# Design review: a three-helix minibinder on a nonpolar helical patch of a plant CTLH-domain protein

The target is the TPR1-like CTLH-containing domain-containing protein from *Noccaea caerulescens*; the sequence shown may be one domain of it.

Target sequence: MDSMSADLMRGLETSLPNFYFDRERFGALLVSGDMIGAWNYLSEFTKFDSNYQSNLMFYLVCRQRYCNCLIEGNLPCAVAFLVLGKTGLNEIGLAETKKDFIDNDLQRLFSVHKKLLDARAEGYTVDLVPFANDTTNEMFQMMNHLVATNPDLLQKQKKDFSSQMRFI

Starting minibinder, 64 residues: MMTKNKRLKKLAFEIIEIKDKLRAKGAGSPESLSKPSKDPSIQRLKKKLERLTEEALELFEEMN

Folding the sequences together gives this model.
Amino acid sequence: MDSMSADLMRGLETSLPNFYFDRERFGALLVSGDMIGAWNYLSEFTKFDSNYQSNLMFYLVCRQRYCNCLIEGNLPCAVAFLVLGKTGLNEIGLAETKKDFIDNDLQRLFSVHKKLLDARAEGYTVDLVPFANDTTNEMFQMMNHLVATNPDLLQKQKKDFSSQMRFI
Amino acid sequence: MMTKNKRLKKLAFEIIEIKDKLRAKGAGSPESLSKPSKDPSIQRLKKKLERLTEEALELFEEMN
Repeated sequence: MDSMSADLMRGLETSLPNFYFDRERFGALLVSGDMIGAWNYLSEFTKFDSNYQSNLMFYLVCRQRYCNCLIEGNLPCAVAFLVLGKTGLNEIGLAETKKDFIDNDLQRLFSVHKKLLDARAEGYTVDLVPFANDTTNEMFQMMNHLVATNPDLLQKQKKDFSSQMRFI
Repeated sequence: MMTKNKRLKKLAFEIIEIKDKLRAKGAGSPESLSKPSKDPSIQRLKKKLERLTEEALELFEEMN
């Protein structure tokens, strides 16, 4: 009885759209490289300017789109996401230390962008496997921490599911 | 005139729009972007893309 009821409630919770932030679903979007999907899913629960963690999470999604464009060799597309990463954080006036982190992070990534522009102009190739592995691992490590500590996502994860069922 | 941040955001969206138009015409891949095209609409989009990306990179470097 109790085991069956717990299983039913778990099934209902996982089938209800947009009431609870599903960390496994968000993680699957990131693992699959679906950054548009990750951005859209995250946007259902929080906003770019809601808090420090949300702001950095949206930055990391944009950052990974930038890195993916660089890996694909789509350098014009990469410029758009470099700029969105840079400008989106300057508008909300967050603490200087976060701004310095993002500026330094983008400068480091831009150095790879410049190497790719030079390689294209000179006709040689750059091995991007270490870059792809490093940027993806960095994004996952930071994102796992941010998901676990984001007040907007924790609040949504703790929403009373049984209250929603009472309105049926 | 808009602020540098607002101009950069506008440039980013314009670049994404051109990327989408080129992709819809079968010319959005890195290989296609590097090839000459005789289609005047593709040539115009590529020229605009080059100009906008150059402006965006100049503004990005000014803000760093």

The site lies mostly on target helices. Its center is nonpolar: P76, V79, A80, L82, V83 and L84, with F110 and L117 alongside. Polar and charged residues, including K86, T87, N90, E91 and Q107, were also within the binder's reach, and N74 sat in a loop.

The binder met this surface mainly with two helices. From helix 1, L8, K9, A12, F13, I15, I16 and K19 faced the target. From helix 3 came L49, T53, L57, F60, E61 and M63, followed by N64 at the chain's end. The short helix 2 added P30, against the target's G73 and N74.

The structures here are computed, and the effects on binding, however plausible, are likewise only predictions. Each round was compared with the incumbent, the best design up to that point.

## Round 1: L57W

The mutation L57W, on helix 3, was predicted to diminish binding, so the starting design remained the incumbent. L57 had packed against the target's V79 and F110. With W57 the model no longer placed the interface clearly, so no new contacts can be read. Tryptophan is much bulkier than leucine, and a likely reason is that this spot had no room for it while its neighbors stayed the same.

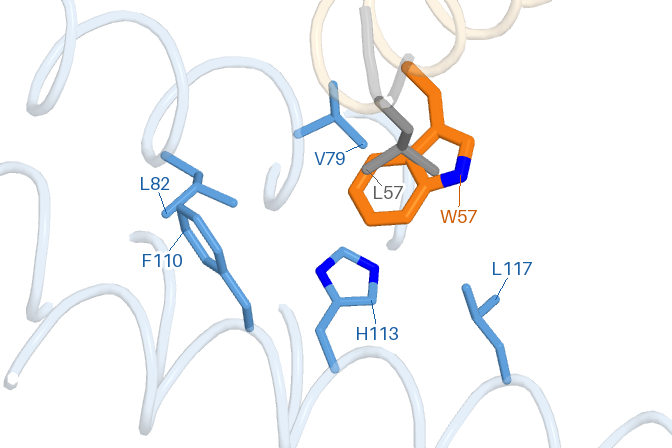
Close-up of L57W, with the old side chain in gray, the new one in orange and the target's V79, L82, F110, H113 and L117 in blue. The close-ups each come from a single predicted structure, whose polar contacts are dashed; the text goes by what most predictions agree on, which may be fewer bonds.

## Round 2: L8I, L49I, L57Y, F60L

Four mutations came together: L8I on helix 1, and L49I, L57Y and F60L on helix 3. Predicted binding was about unchanged, and the incumbent stayed. Y57 kept V79, gave up F110, and reached the target's H113 and L117, with a hydrogen bond to H113. L60 exchanged L82 and F110 for V83 while keeping K86. I8 held V83 but not T87, and I49 still met P76. Elsewhere, I15 gained P76, while P30 lost N74, T53 lost V79 and E61 lost F110. Gains and losses may have offset one another, but the set cannot show what each mutation did.

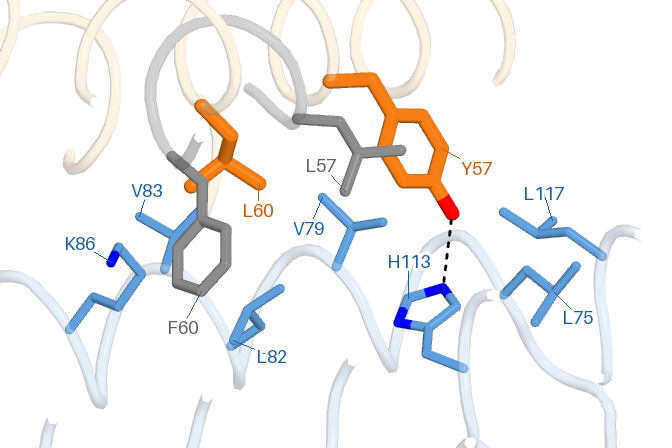
Close-up of L57Y and F60L beside the target's L75, V79, L82, V83, K86, H113 and L117.

## Round 3: I15E, A56G, F60L, E61A

This round joined I15E on helix 1 to A56G, F60L and E61A on helix 3. The combination underperformed the incumbent in silico and was dropped. Before the change, I15 packed on the target's A80, A56 lightly touched V79 and V83, F60 covered L82, K86 and F110, and E61 lay against F110. Afterward, none of the four had a reliably modelled position. I15E put a negative charge where a nonpolar side chain had met an alanine, which may have contributed, though the blame cannot be divided among the four.

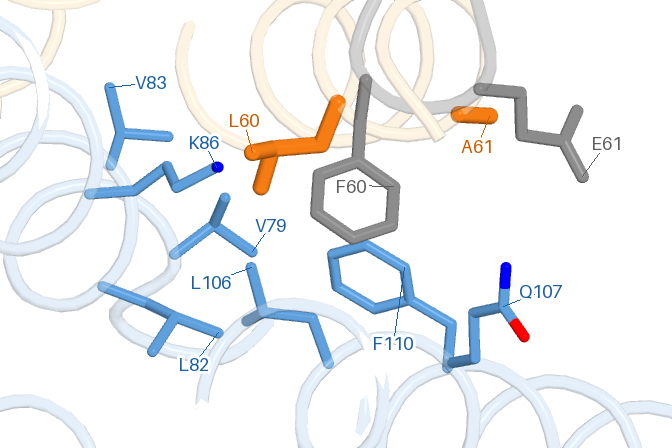
Close-up of F60L and E61A near the target's V79, L82, V83, K86, L106, Q107 and F110.

## Round 4: L57V

L57V was predicted to diminish binding, and the incumbent kept its leucine. This was the opposite change in size from tryptophan at the same position. L57 had rested on the target's V79 and F110; V57 came without a trustworthy placement. Valine is nonpolar too, but shorter, so it probably filled the space between those two residues less well.

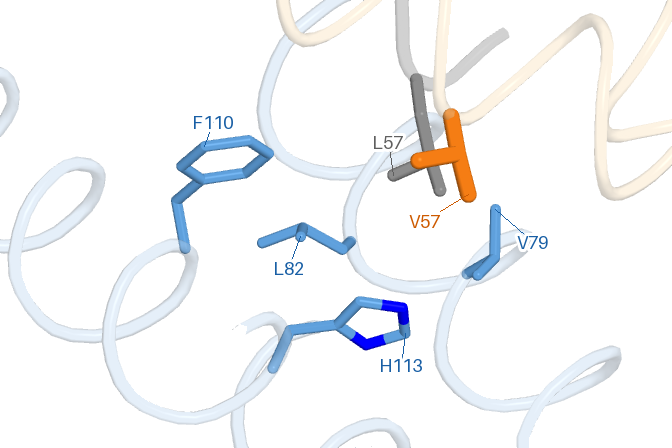
Close-up of L57V with the target's V79, L82, F110 and H113.

## Round 5: P30L

P30L, on the short helix 2, was predicted to leave binding about the same, and the incumbent was retained. Both the old proline and the new leucine packed on the target's G73 and N74. One nonpolar side chain had replaced another with the same neighbors, which fits the lack of any clear effect.

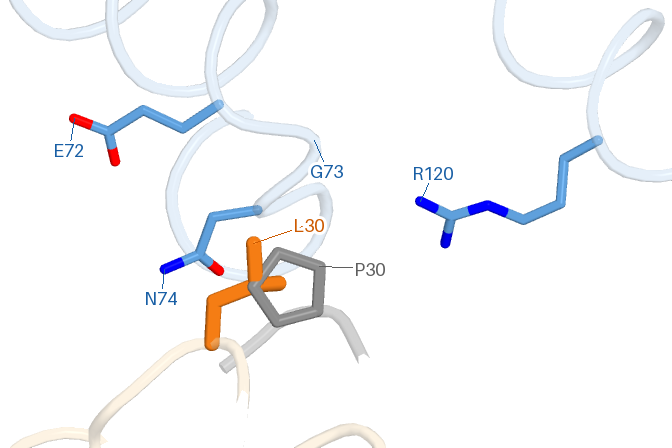
Close-up of P30L with the target's E72, G73, N74 and R120.

## Round 6: A12G

A12G, in the middle of helix 1, was predicted to boost binding by a wide margin, and G12 was carried forward in a new incumbent. A12 had packed on the target's V83 and L84. G12 made only light contact with A80, V83 and L84, so the benefit did not come from more contact at this residue. Glycine has no side chain beyond a hydrogen, and the relief of crowding against the target is a plausible cause. The result is notable because glycine usually makes a helix less stable.

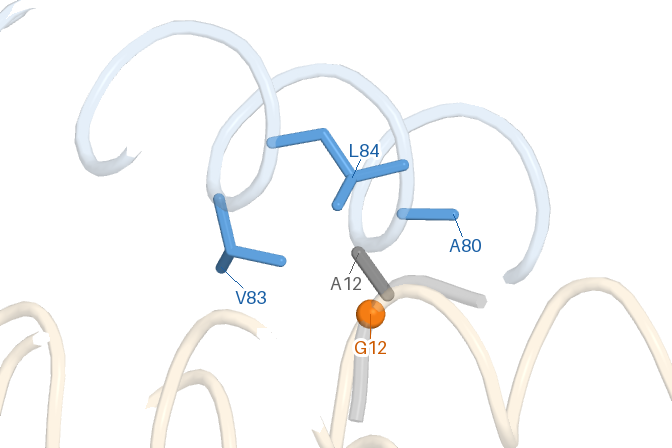
Close-up of A12G against the target's A80, V83 and L84.

## Round 7: L8F, K9Q, F13Y, A56D

L8F, K9Q and F13Y changed helix 1, and A56D changed helix 3. Together they were predicted to diminish binding severely, leaving the G12 design as the incumbent. In that design L8 packed on the target's V83 and T87, K9 packed on T87 and E91 and formed a salt bridge with E91, F13 met L84, and A56 grazed V79 and V83. The model offered no dependable position for any of the replacements. K9Q removed the positive charge that had paired with E91, a probable cost, but one that cannot be separated from the other three.

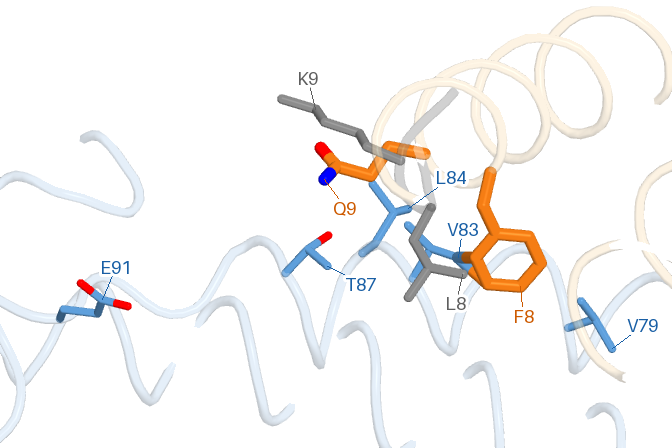
Close-up of L8F and K9Q near the target's V79, V83, L84, T87 and E91.

## Round 8: I15V

I15V, on helix 1, underperformed in silico, and the incumbent kept isoleucine. I15 had packed on the target's A80; V15 made only slight contact with P76 and A80. Other helix 1 contacts went as well: N5 lost its hydrogen bond and packing with N90, and F13 no longer met L84. Valine is one carbon smaller than isoleucine, and that lost bulk may have loosened the helix's hold on the patch.

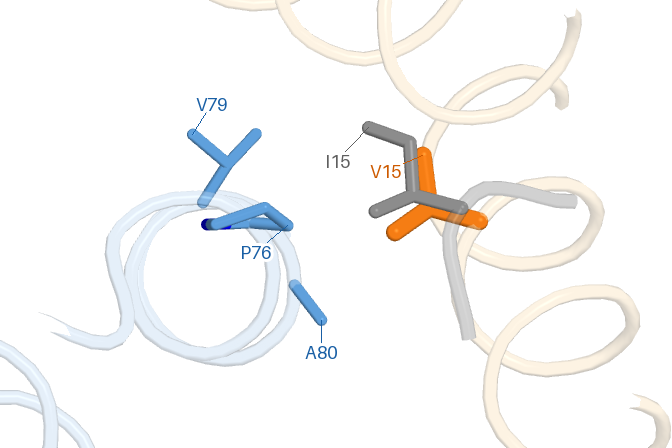
Close-up of I15V beside the target's P76, V79 and A80.

## Round 9: G12A, F13R, L33I, K46E

This set combined G12A and F13R on helix 1, L33I on helix 2 and K46E on helix 3. It was predicted to diminish binding by a large margin, so the incumbent stood. G12 had lightly touched the target's A80, V83 and L84, F13 had packed on L84, and L33 had packed on P76. K46 had no lasting contact with the target. No mutated residue could be placed with confidence. G12A undid the change from Round 6, yet F13R also set a positive charge against the nonpolar L84, and the set does not say which mattered more.

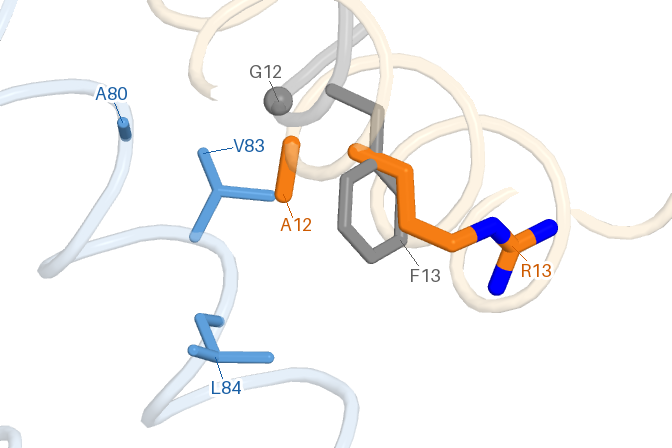
Close-up of G12A and F13R with the target's A80, V83 and L84.

## Round 10: E61R

E61R, near the end of helix 3, was predicted to diminish binding, and E61 stayed in the incumbent. Both side chains packed on the target's F110. Meanwhile L57 picked up H113 and L33 lost P76. Packing at position 61 therefore explains little. Charge may explain more: the mutation replaced a negative side chain with a positive one in the neighborhood of the target's K114.

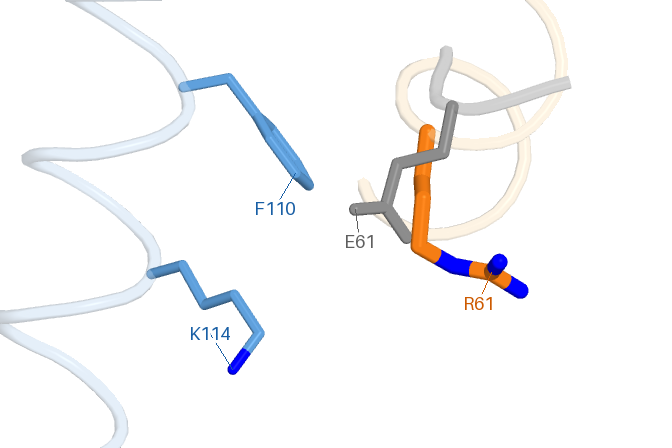
Close-up of E61R with the target's F110 and K114.

## Round 11: I16L

With I16L, on helix 1, the design outperformed the incumbent in silico, and L16 was carried forward alongside G12. I16 had packed on the target's A80, F81 and L84, whereas L16 packed on A80 and F81 only. The contacts do not account for the gain. Isoleucine and leucine are equal in size but branch at different points, so side-chain shape may be what counted here.

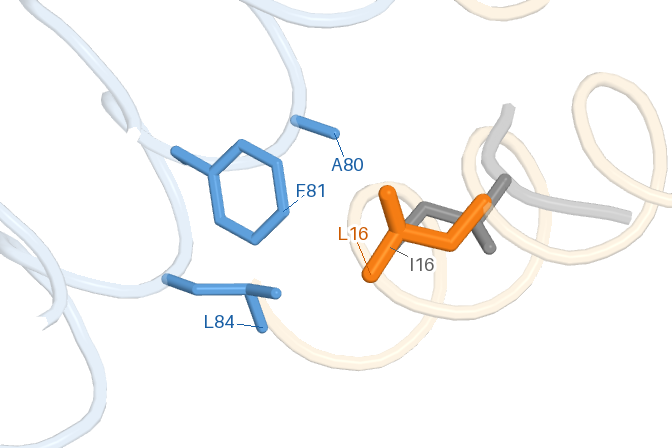
Close-up of I16L beside the target's A80, F81 and L84.

## Round 12: I15M, L16I, L33Q, E61M

I15M and L16I on helix 1 were joined by L33Q on helix 2 and E61M on helix 3. The group was predicted to diminish binding strongly, and the incumbent held. Beforehand, I15 packed on the target's A80, L16 on A80 and F81, L33 on P76, and E61 on F110. The modelled interface was then too uncertain to assign new contacts. L16I reversed the previous gain, which may be part of the loss, but three other mutations came with it.

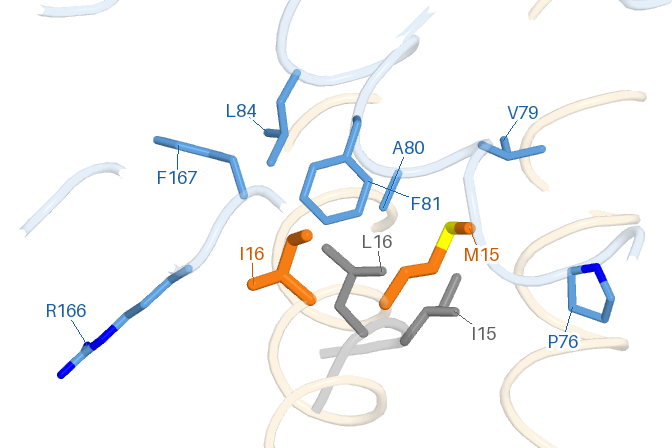
Close-up of I15M and L16I near the target's P76, V79, A80, F81, L84, R166 and F167.

## Round 13: L49F

L49F, on helix 3, was predicted to diminish binding, so the incumbent kept leucine. F49 still packed on the target's P76 and added C77, and L16 gained L84. Against that, N5 lost its side-chain hydrogen bond to the backbone of T87, P30 lost G73, and L33 lost P76. The larger phenylalanine may have gained contact locally while disturbing the fit elsewhere.

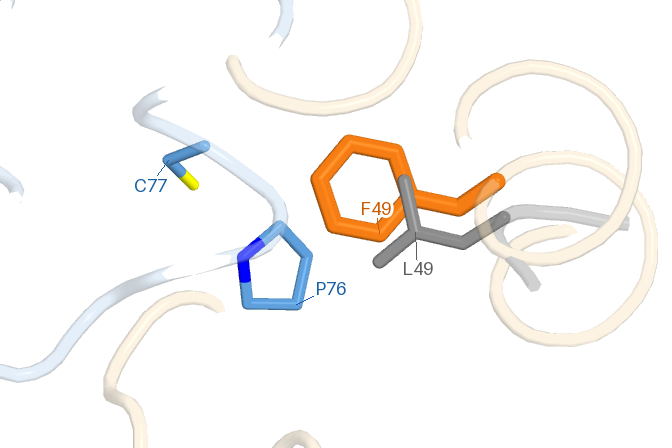
Close-up of L49F with the target's P76 and C77.

## Round 14: N5A

N5A, near the start of helix 1, underperformed the incumbent in silico and was not kept. N5 had packed on the target's T87 and N90, with its side chain hydrogen bonded to the backbone of T87 and also bonded to N90. A5 only skimmed T87 and E91. Alanine's side chain cannot form hydrogen bonds, so the loss of both is the likely reason.

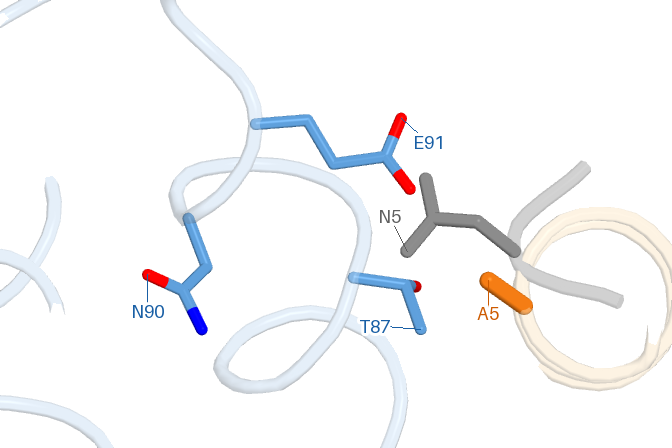
Close-up of N5A with the target's T87, N90 and E91.

## Round 15: F60L

F60L, on helix 3, was predicted to diminish binding greatly, and the incumbent retained phenylalanine. L60 packed on the same target residues as F60 had: L82, K86 and F110. The visible losses were at other positions, where L33 and T53 both came off P76 and L57 came off F110. Leucine lacks phenylalanine's broad aromatic ring, so it may have filled the site less fully even with the same neighbors. In Round 2 the same mutation came with no clear net change, but three others accompanied it in an earlier design.

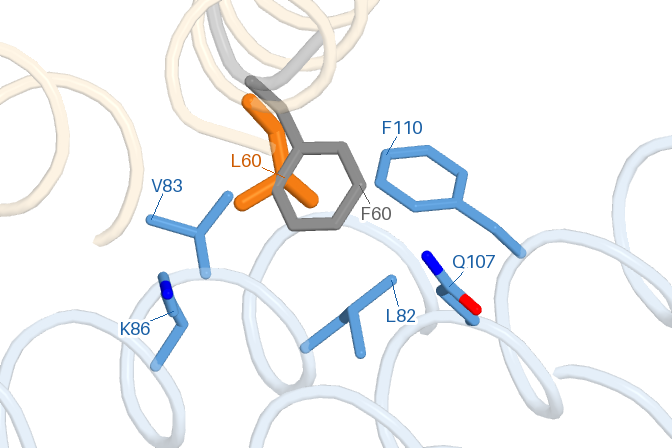
Close-up of F60L beside the target's L82, V83, K86, Q107 and F110.

## Round 16: L16A

L16A, on helix 1, was predicted to diminish binding by a wide margin, and L16 remained. L16 had packed on the target's A80 and F81; A16 kept no lasting contact. N5 lost its hydrogen bonds to the T87 backbone and to N90, and F13 lost L84. E61 gained a salt bridge with K114, which evidently did not make up for this in the prediction. Alanine is probably too small to cover the nonpolar surface that leucine had covered.

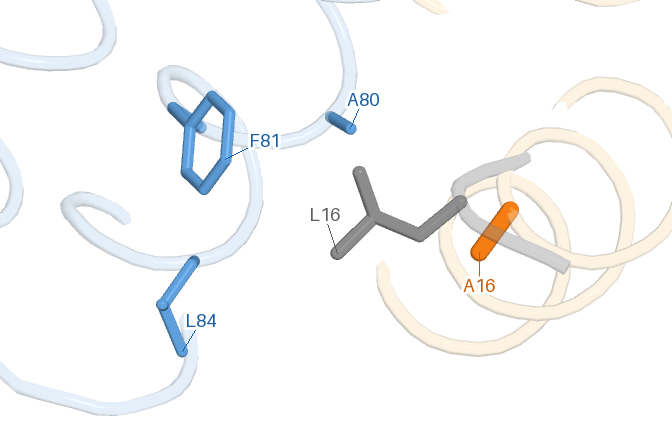
Close-up of L16A with the target's A80, F81 and L84.

## Round 17: K6Q, F13L, L49Q, E58D

K6Q and F13L on helix 1 were combined with L49Q and E58D on helix 3. Together they were predicted to boost binding, and all four were carried forward into a new incumbent. L13 packed on the target's L84 as F13 had, and Q49 stayed on P76 as L49 had. Positions 6 and 58 had no lasting target contact before or after. P30 lost G73 and N74, and L33 lost P76. The contacts do not explain the improvement, and no single mutation can be credited with it.

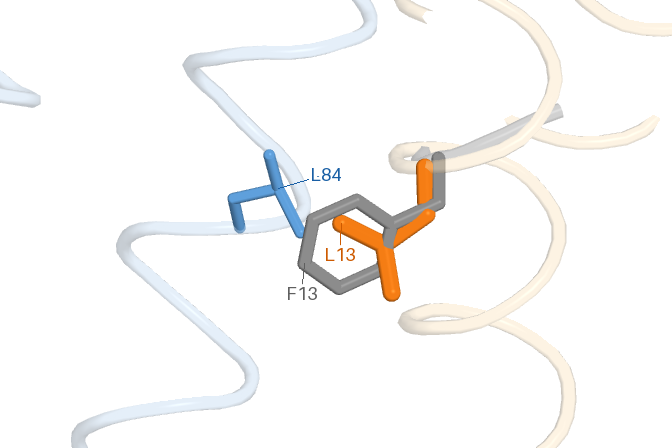
Close-up of F13L with the target's L84.

## The design that came out ahead

The last incumbent was the best overall, and was predicted to bind far better than the start. It differs by K6Q, A12G, F13L, I16L, L49Q and E58D.

Final minibinder: MMTKNQRLKKLGLEILEIKDKLRAKGAGSPESLSKPSKDPSIQRLKKKQERLTEEALDLFEEMN

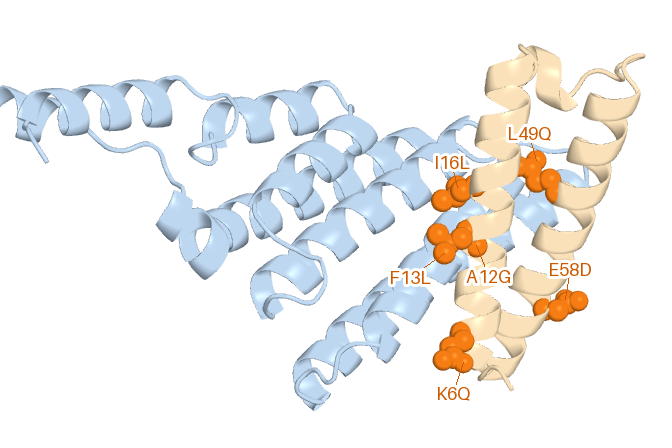
The whole final complex, with the target in pale blue, the binder in pale orange and the side chains that differ from the start as orange spheres.

## What this target wants from a binder

The predictions favor a nonpolar helix 1 laid along the target's P76, A80, F81, V83 and L84. Position 16 did best with leucine: alanine alone was far worse, and isoleucine was worse than leucine. Isoleucine is the best choice seen at 15, where valine alone was worse. Glycine is strongly favored at 12, close to V83 and L84. At 13, leucine was accepted within a favorable set, while tyrosine and arginine appeared only in unfavorable ones.

On helix 3, the predictions favor leucine at 57, against V79 and F110, over either tryptophan or valine. They favor phenylalanine at 60, against L82, V83, K86 and F110, although leucine there was tolerated in one early combination.

Polar side chains appear to matter at the edges. N5 is worth keeping for its hydrogen bonds to T87 and N90. K9 pairs with E91, though its replacement was tried only in a group. Glutamate is favored at 61 over arginine, while alanine and methionine there were tested only in unfavorable sets.

Position 49, next to P76, disfavored phenylalanine but accepted glutamine in a favorable set. P30 looks permissive: leucine changed little there, and the best design does without its contacts.

The main things to avoid, on these predictions, are lost bulk at 15, 16 and 60, extra bulk at 49 and 57, and a positive charge at 61. Charged side chains facing the nonpolar center also look risky, though they were tried only in combinations. A longer contact list is a poor guide by itself, since G12 and L16 both improved the prediction without one.